# Editing a minibinder against a Streptomyces tetratricopeptide repeat protein

The target was a tetratricopeptide repeat protein from Streptomyces lunaelactis.

Target sequence: MCEQRLGKEDGTTVLATGNLAGSLFGLGEYRTALTLYQDMHRRRRRASGENSLVTLHAEANIAITLHKLGDYEEARAINADLLPRFERAAGKDHSGTTLTRSRLVMNLRALGRDEEADEVHGGIPRF

Starting binder, 80 residues: MSLDDIPWDSLLAIFIRLFRKLGIDPDTEEGEDKLYKFMDAYAKYAAENGKEFEDEEEMEEDIEDFIRRLLREVRRARRR

Structure prediction before any mutation:
Amino acid sequence: MCEQRLGKEDGTTVLATGNLAGSLFGLGEYRTALTLYQDMHRRRRRASGENSLVTLHAEANIAITLHKLGDYEEARAINADLLPRFERAAGKDHSGTTLTRSRLVMNLRALGRDEEADEVHGGIPRF
Amino acid sequence: MSLDDIPWDSLLAIFIRLFRKLGIDPDTEEGEDKLYKFMDAYAKYAAENGKEFEDEEEMEEDIEDFIRRLLREVRRARRR
Repeated sequence: MCEQRLGKEDGTTVLATGNLAGSLFGLGEYRTALTLYQDMHRRRRRASGENSLVTLHAEANIAITLHKLGDYEEARAINADLLPRFERAAGKDHSGTTLTRSRLVMNLRALGRDEEADEVHGGIPRF
Repeated sequence: MSLDDIPWDSLLAIFIRLFRKLGIDPDTEEGEDKLYKFMDAYAKYAAENGKEFEDEEEMEEDIEDFIRRLLREVRRARRR
């Protein structure tokens, strides 16, 4: 498990960026929050690589926000891709992995795909 | 409202704020390591206990209680 290089980024910078996007999300300003989370994802991907935990979490924020916007299939596609990447990066018991699985179930149920949701809920690998 | 609904950066911001309140510097290598470990532990705890909150303030209070319990357990486990 490889730890992100957040230690040299000022905690104030992380707090300010996360607080703005999170505040907009909490106020229901999901489209604006989505724009911020997409920008944060691009920056983290460039700085830390596609499969770092910081990048995976940034992608997860995009999927959560899309779900709130009603874009369930797009959120589902992101979470379906994230799940094996989280498992590889941090293991099946890591919170990022378990949260992504739970959110993928939520996406599938919102899409009326309950059989697939039940399969994911049981922890059965997609492949 | 549960952790499934909360962006990771929002949870991170809460933990950073609480670490500073509790005197743990999140910007050191040791503090950052604890930050991620405590976040992971809390997420598992909240999921296993079906935690639901009316707002972020209630969730933050639960997180603070959790952090205080973890710090007490760590101190007890590592007494000289």

All structures and changes in binding described here were computed, and none was measured.

## Candidate 1: L12F

Binder L12, in helix 1, rested against target V14. As a variant of the starting design, L12F was predicted to be a weaker binder and was dropped. F12 made no lasting contact, and binder W8 lost its hydrogen bond to target H57. The rigid ring probably fitted this hydrophobic spot less well than leucine.

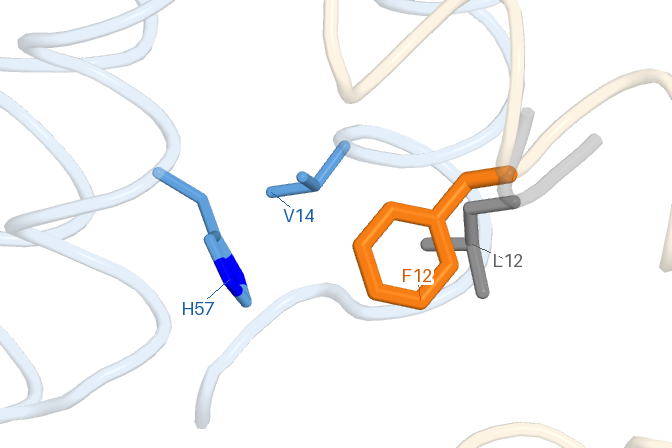
L12F with target V14 and H57, showing the old side chain in gray, the new one in orange and target residues in blue. Here and below, any dashes link polar atoms that lie close in one sampled model; the discussion ignores those that don't recur across predictions.

## Candidate 2: D9H

Binder D9, in helix 1, formed a salt bridge with target R44, hydrogen-bonded to target N61 and touched target M40. Incorporating D9H sharply reduced predicted affinity. The binder could no longer be placed reliably, likely because histidine lacks the negative charge that paired with the arginine.

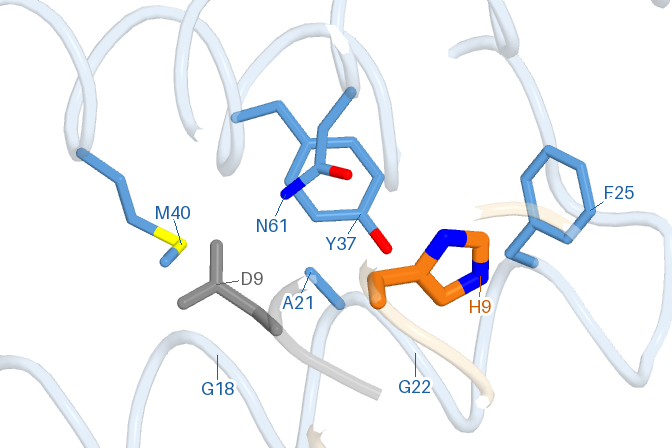
D9H with nearby target residues, including Y37, M40 and N61.

## Candidate 3: D4E

Binder D4, in the N-terminal loop, hydrogen-bonded to target S102, touched target M106 and made a backbone hydrogen bond to target R103. The computed binding call for D4E was a gain, making it the running best. E4 kept the latter two contacts and packed against S102 instead of bonding to it. Its extra methylene may suit this partly nonpolar patch while preserving the charge.

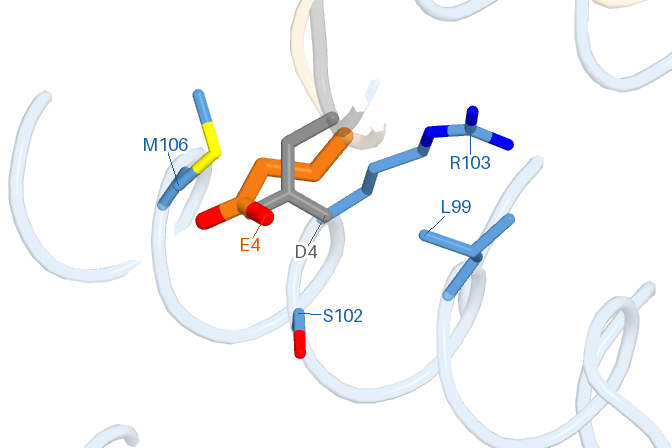
D4E with target L99, S102, R103 and M106.

## Candidate 4: I16K

Binder I16, in helix 1, lay against target L15. As a variant of the running best, I16K was modelled as a much weaker binder. K16 found no stable partner. Binder L3 lost its backbone hydrogen bond to target R103, though binder L3 and A43 now reached target L99 and S95, respectively. A charged side chain was probably a poor neighbour for the target's leucine.

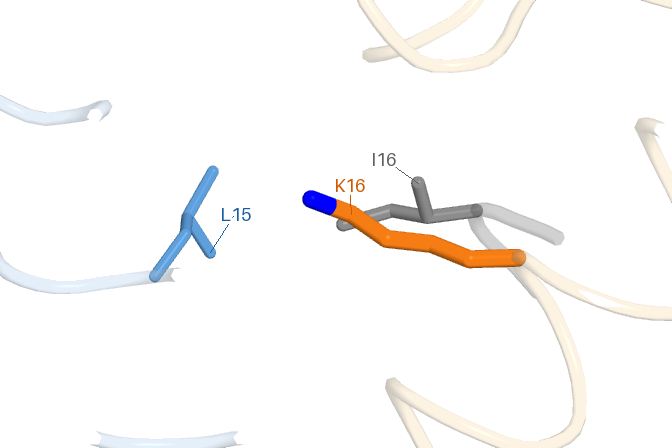
I16K with target L15.

## Candidate 5: P7F

Binder P7, just before helix 1, nestled against target F25, Y37 and N61. Incorporating P7F greatly reduced predicted affinity. F7 kept those neighbours and added target A21 and I64, but binder I6 lost its backbone hydrogen bond to target R103. Proline's constrained backbone may have mattered more than the added packing.

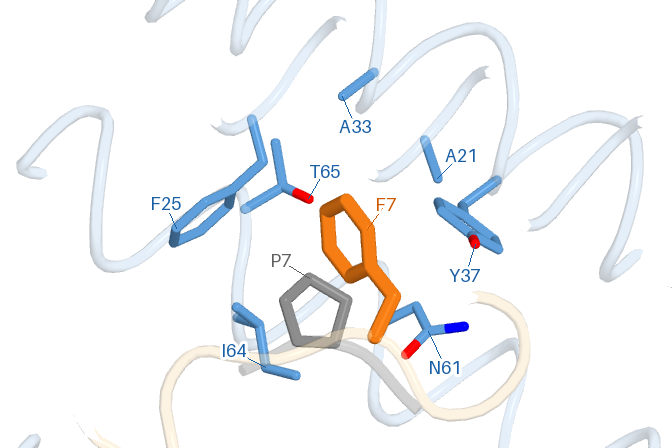
P7F with target residues including A21, F25, Y37, N61 and I64.

## Candidate 6: D40G

Binder D40, in helix 2, hydrogen-bonded to both the backbone and side chain of target S95. The predicted binding call for D40G was a large loss. No dependable bound arrangement emerged. Glycine removed the carboxylate that held this target loop, and may also have loosened the binder's helix.

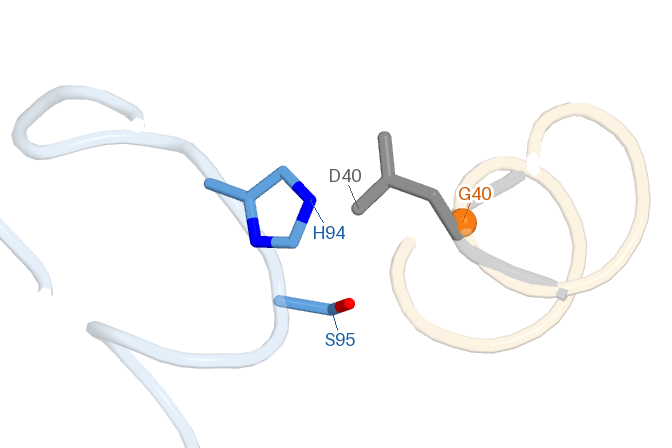
D40G, overlaid on the earlier design's pose, with target H94 and S95.

## Candidate 7: E48R

Binder E48, in helix 2, had no persistent contact with the target. The E48R variant was predicted to be a stronger binder, and the running best became D4E/E48R. R48 had no stable partner either, but binder K44, one turn away, gained packing against target H94 and a hydrogen bond to the backbone of target D93. The charge reversal may have acted indirectly, freeing the lysine from attraction to the glutamate.

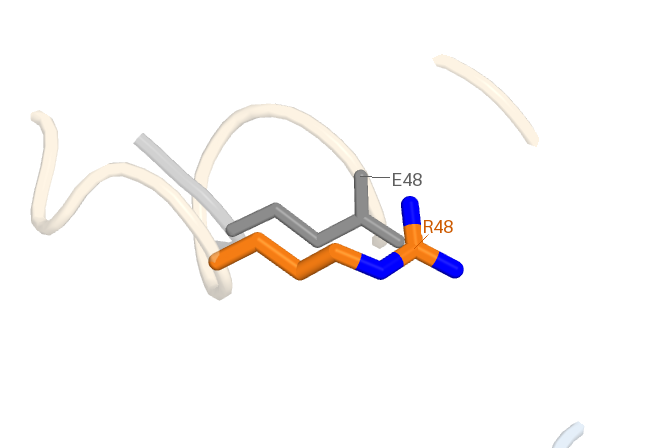
E48R, with no target residue near enough to draw.

## Candidate 8: Y36R

Binder Y36, in helix 2, only grazed target E3. Incorporating Y36R cut computed affinity steeply. R36 held no regular contact, and the binder shifted. Some new packing appeared, but binder L3 and W8 lost their hydrogen bonds to target R103 and H57, and binder D9 left target M40. The tyrosine may have supported the binder's own shape.

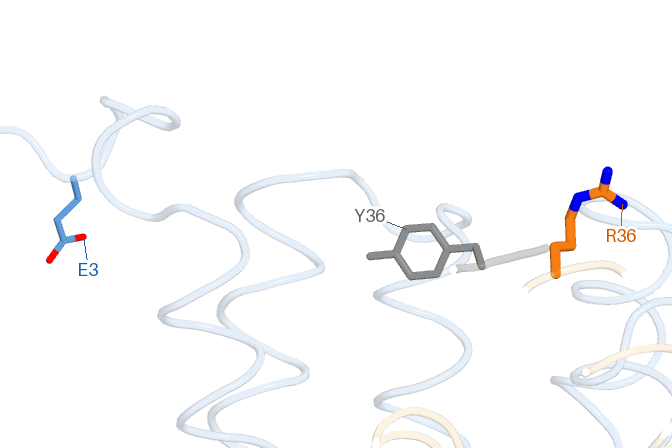
Y36R with target E3.

## Candidate 9: P7M

Binder P7 still sat against target F25, Y37 and N61. The modelled binding call for P7M was a heavy loss. M7 additionally reached target I64 and T65, and helix 1 gained packing on target V14 and L15, while binder K44 lost its bond to target D93. A flexible chain had fared poorly just as an aromatic ring had, again suggesting a need for proline's geometry.

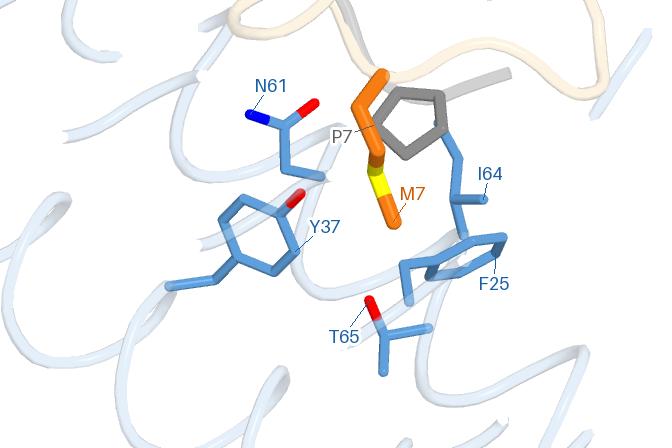
P7M with target F25, Y37, N61, I64 and T65.

## Candidate 10: I24V/L35V

Neither binder I24, in a loop, nor binder L35, in helix 2, touched the target consistently. As a variant of the running best, I24V/L35V was computed to bind more strongly, and both edits were carried forward. V24 still had no partner, and V35 only brushed target L15. Binder E4, W8 and L12 gained packing on target L99, V14 and L15, respectively, while binder K44 lost its hold on target D93 and H94. The smaller side chains may have let the binder settle differently, but neither edit could be credited alone.

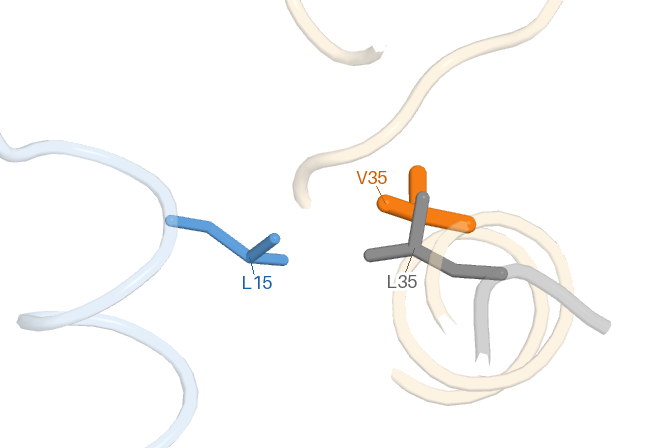
L35V with target L15.

## Candidate 11: W8Y

Binder W8, at the start of helix 1, packed against target V14 and H57, hydrogen-bonded to that histidine and made a backbone hydrogen bond to target N61. Incorporating W8Y reduced predicted affinity. Y8 kept only the histidine packing and the backbone bond, and binder L12 left target L15. Tyrosine apparently could not match the indole's breadth or the placement of its hydrogen-bond donor.

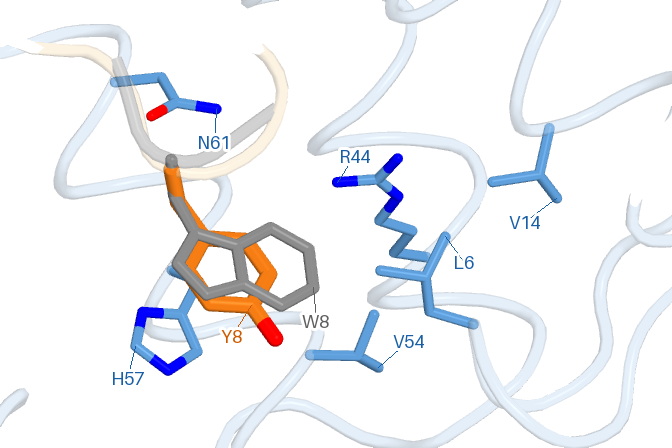
W8Y with target residues including V14, H57 and N61.

## Candidate 12: W8Y/K44I

Binder W8 engaged target V14, H57 and N61, while binder K44, in helix 2, now only skimmed target D93, H94 and S95. The computed binding call for W8Y/K44I was a large loss. Y8 shed the same contacts as before, and I44 leaned on target S95. Binder E4, P7 and D9 lost packing on target L99, N61 and M40, respectively. The drop exceeded that for W8Y alone, suggesting an added cost from K44I.

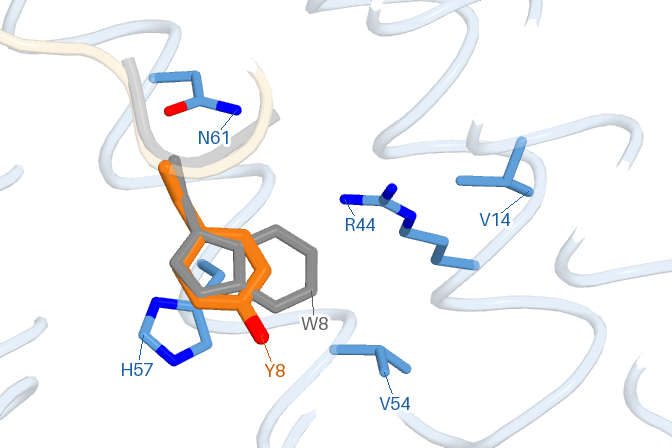
W8Y in the double variant, with target V14, R44, V54, H57 and N61.

## Candidate 13: K44I

Binder K44, lightly touching target D93, H94 and S95, was next edited alone. Relative to the running best, K44I was predicted to be a far weaker binder. I44 packed against target D93, but binder L3 lost its backbone bond to target R103, and binder W8 and D9 left target V14 and M40. A branched hydrophobic residue probably suited this polar, acidic loop less well than a flexible, positive lysine.

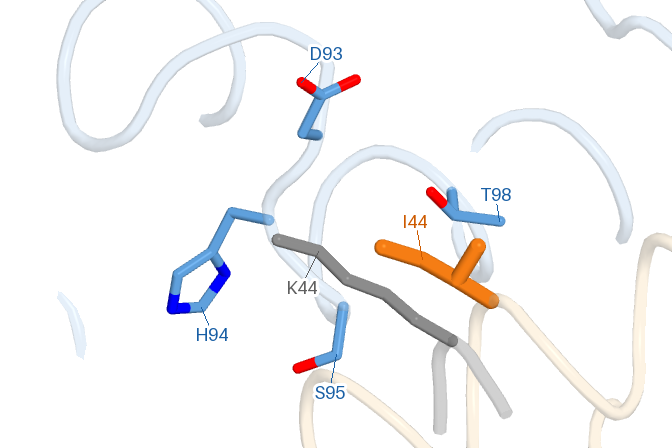
K44I with target D93, H94, S95 and T98.

## Candidate 14: D9G

Binder D9 still paired with target R44 and contacted target M40 and N61. Incorporating D9G severely reduced modelled affinity. As with histidine, the binder's placement became uncertain. Both a larger and a smaller replacement had now done this, pointing to the missing carboxylate as the likely cause.

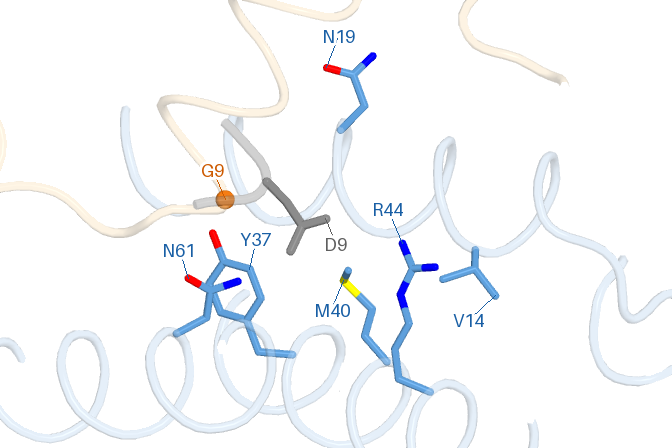
D9G with target residues including M40, R44 and N61.

## Candidate 15: P7V

Binder P7 remained seated on target F25, Y37 and N61. The predicted binding call for P7V was a steep loss. V7 retained those contacts and added target I64, while binder W8 lost target V14. Because valine is close to proline in size, bulk alone seemed an unlikely explanation, whereas lost backbone constraint fitted all three replacements.

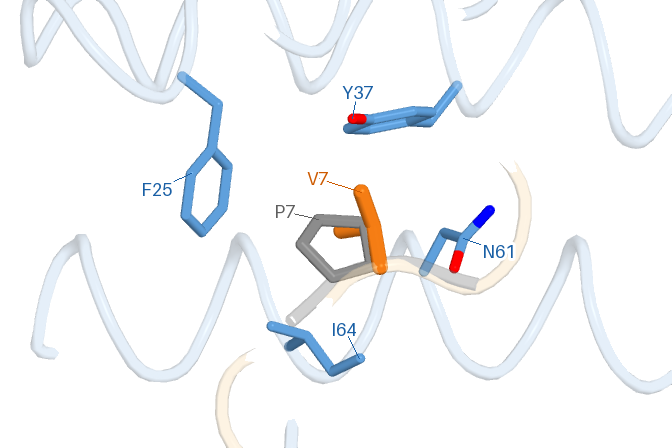
P7V with target F25, Y37, N61 and I64.

## Candidate 16: E32Q

Binder E32, in helix 2, rested on target L15. As a variant of the running best, E32Q was expected to bind much more weakly. Q32 kept that contact and added target G11. Binder L3 lost its backbone bond to target R103, and binder E4 and W8 lost packing on target L99 and V14. The local contacts did not explain why removing the charge cost so much.

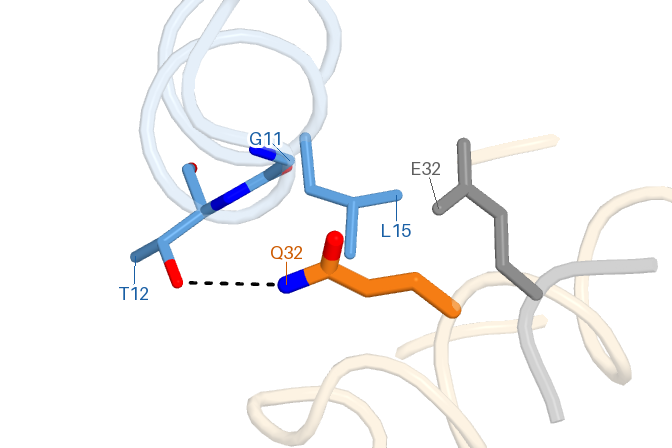
E32Q with target G11, T12 and L15.

## Final design: D4E/I24V/L35V/E48R

Candidate 10 was the overall best, with a confidently modelled interface and far better predicted binding than the start.

Final sequence: MSLEDIPWDSLLAIFIRLFRKLGVDPDTEEGEDKVYKFMDAYAKYAARNGKEFEDEEEMEEDIEDFIRRLLREVRRARRR

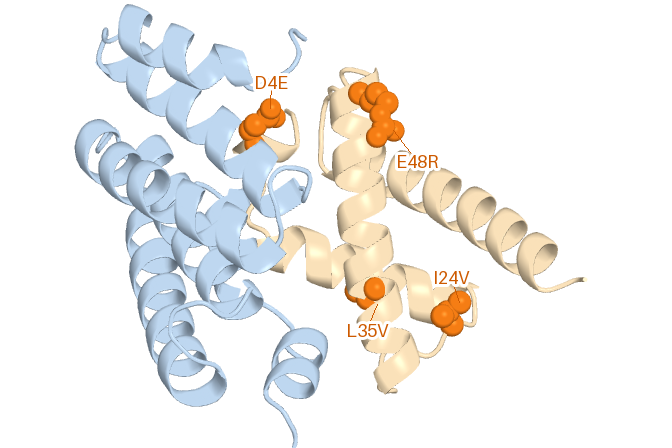
The whole final complex, with the target in pale blue, the binder in pale orange and side chains that differ from the start as orange spheres.

## What the predictions favored

The predictions favored keeping binder P7, W8 and D9 together: a proline against target F25 and Y37, an indole against target V14 and H57, and a carboxylate for target R44 and N61. Before this segment, the backbones of binder L3, E4 and I6 held target R103, and glutamate was preferred to aspartate at position 4.

Target V14 and L15 were best met by aliphatic side chains at binder positions 12 and 16, with glutamate preferred to glutamine at nearby binder position 32. The target's D93 to S95 stretch favored a hydrogen-bonding aspartate at binder position 40 and lysine over isoleucine at 44. Positions with little direct contact also mattered: binder R48 and the V24/V35 pair were favored, as was keeping Y36.

The predictions argued against removing the binder's acids at 9, 32 or 40, replacing P7, shrinking W8, enlarging L12, or placing a positive charge at 16 or 36. Extra packing at an edited position was a poor guide to predicted affinity when established contacts elsewhere were lost.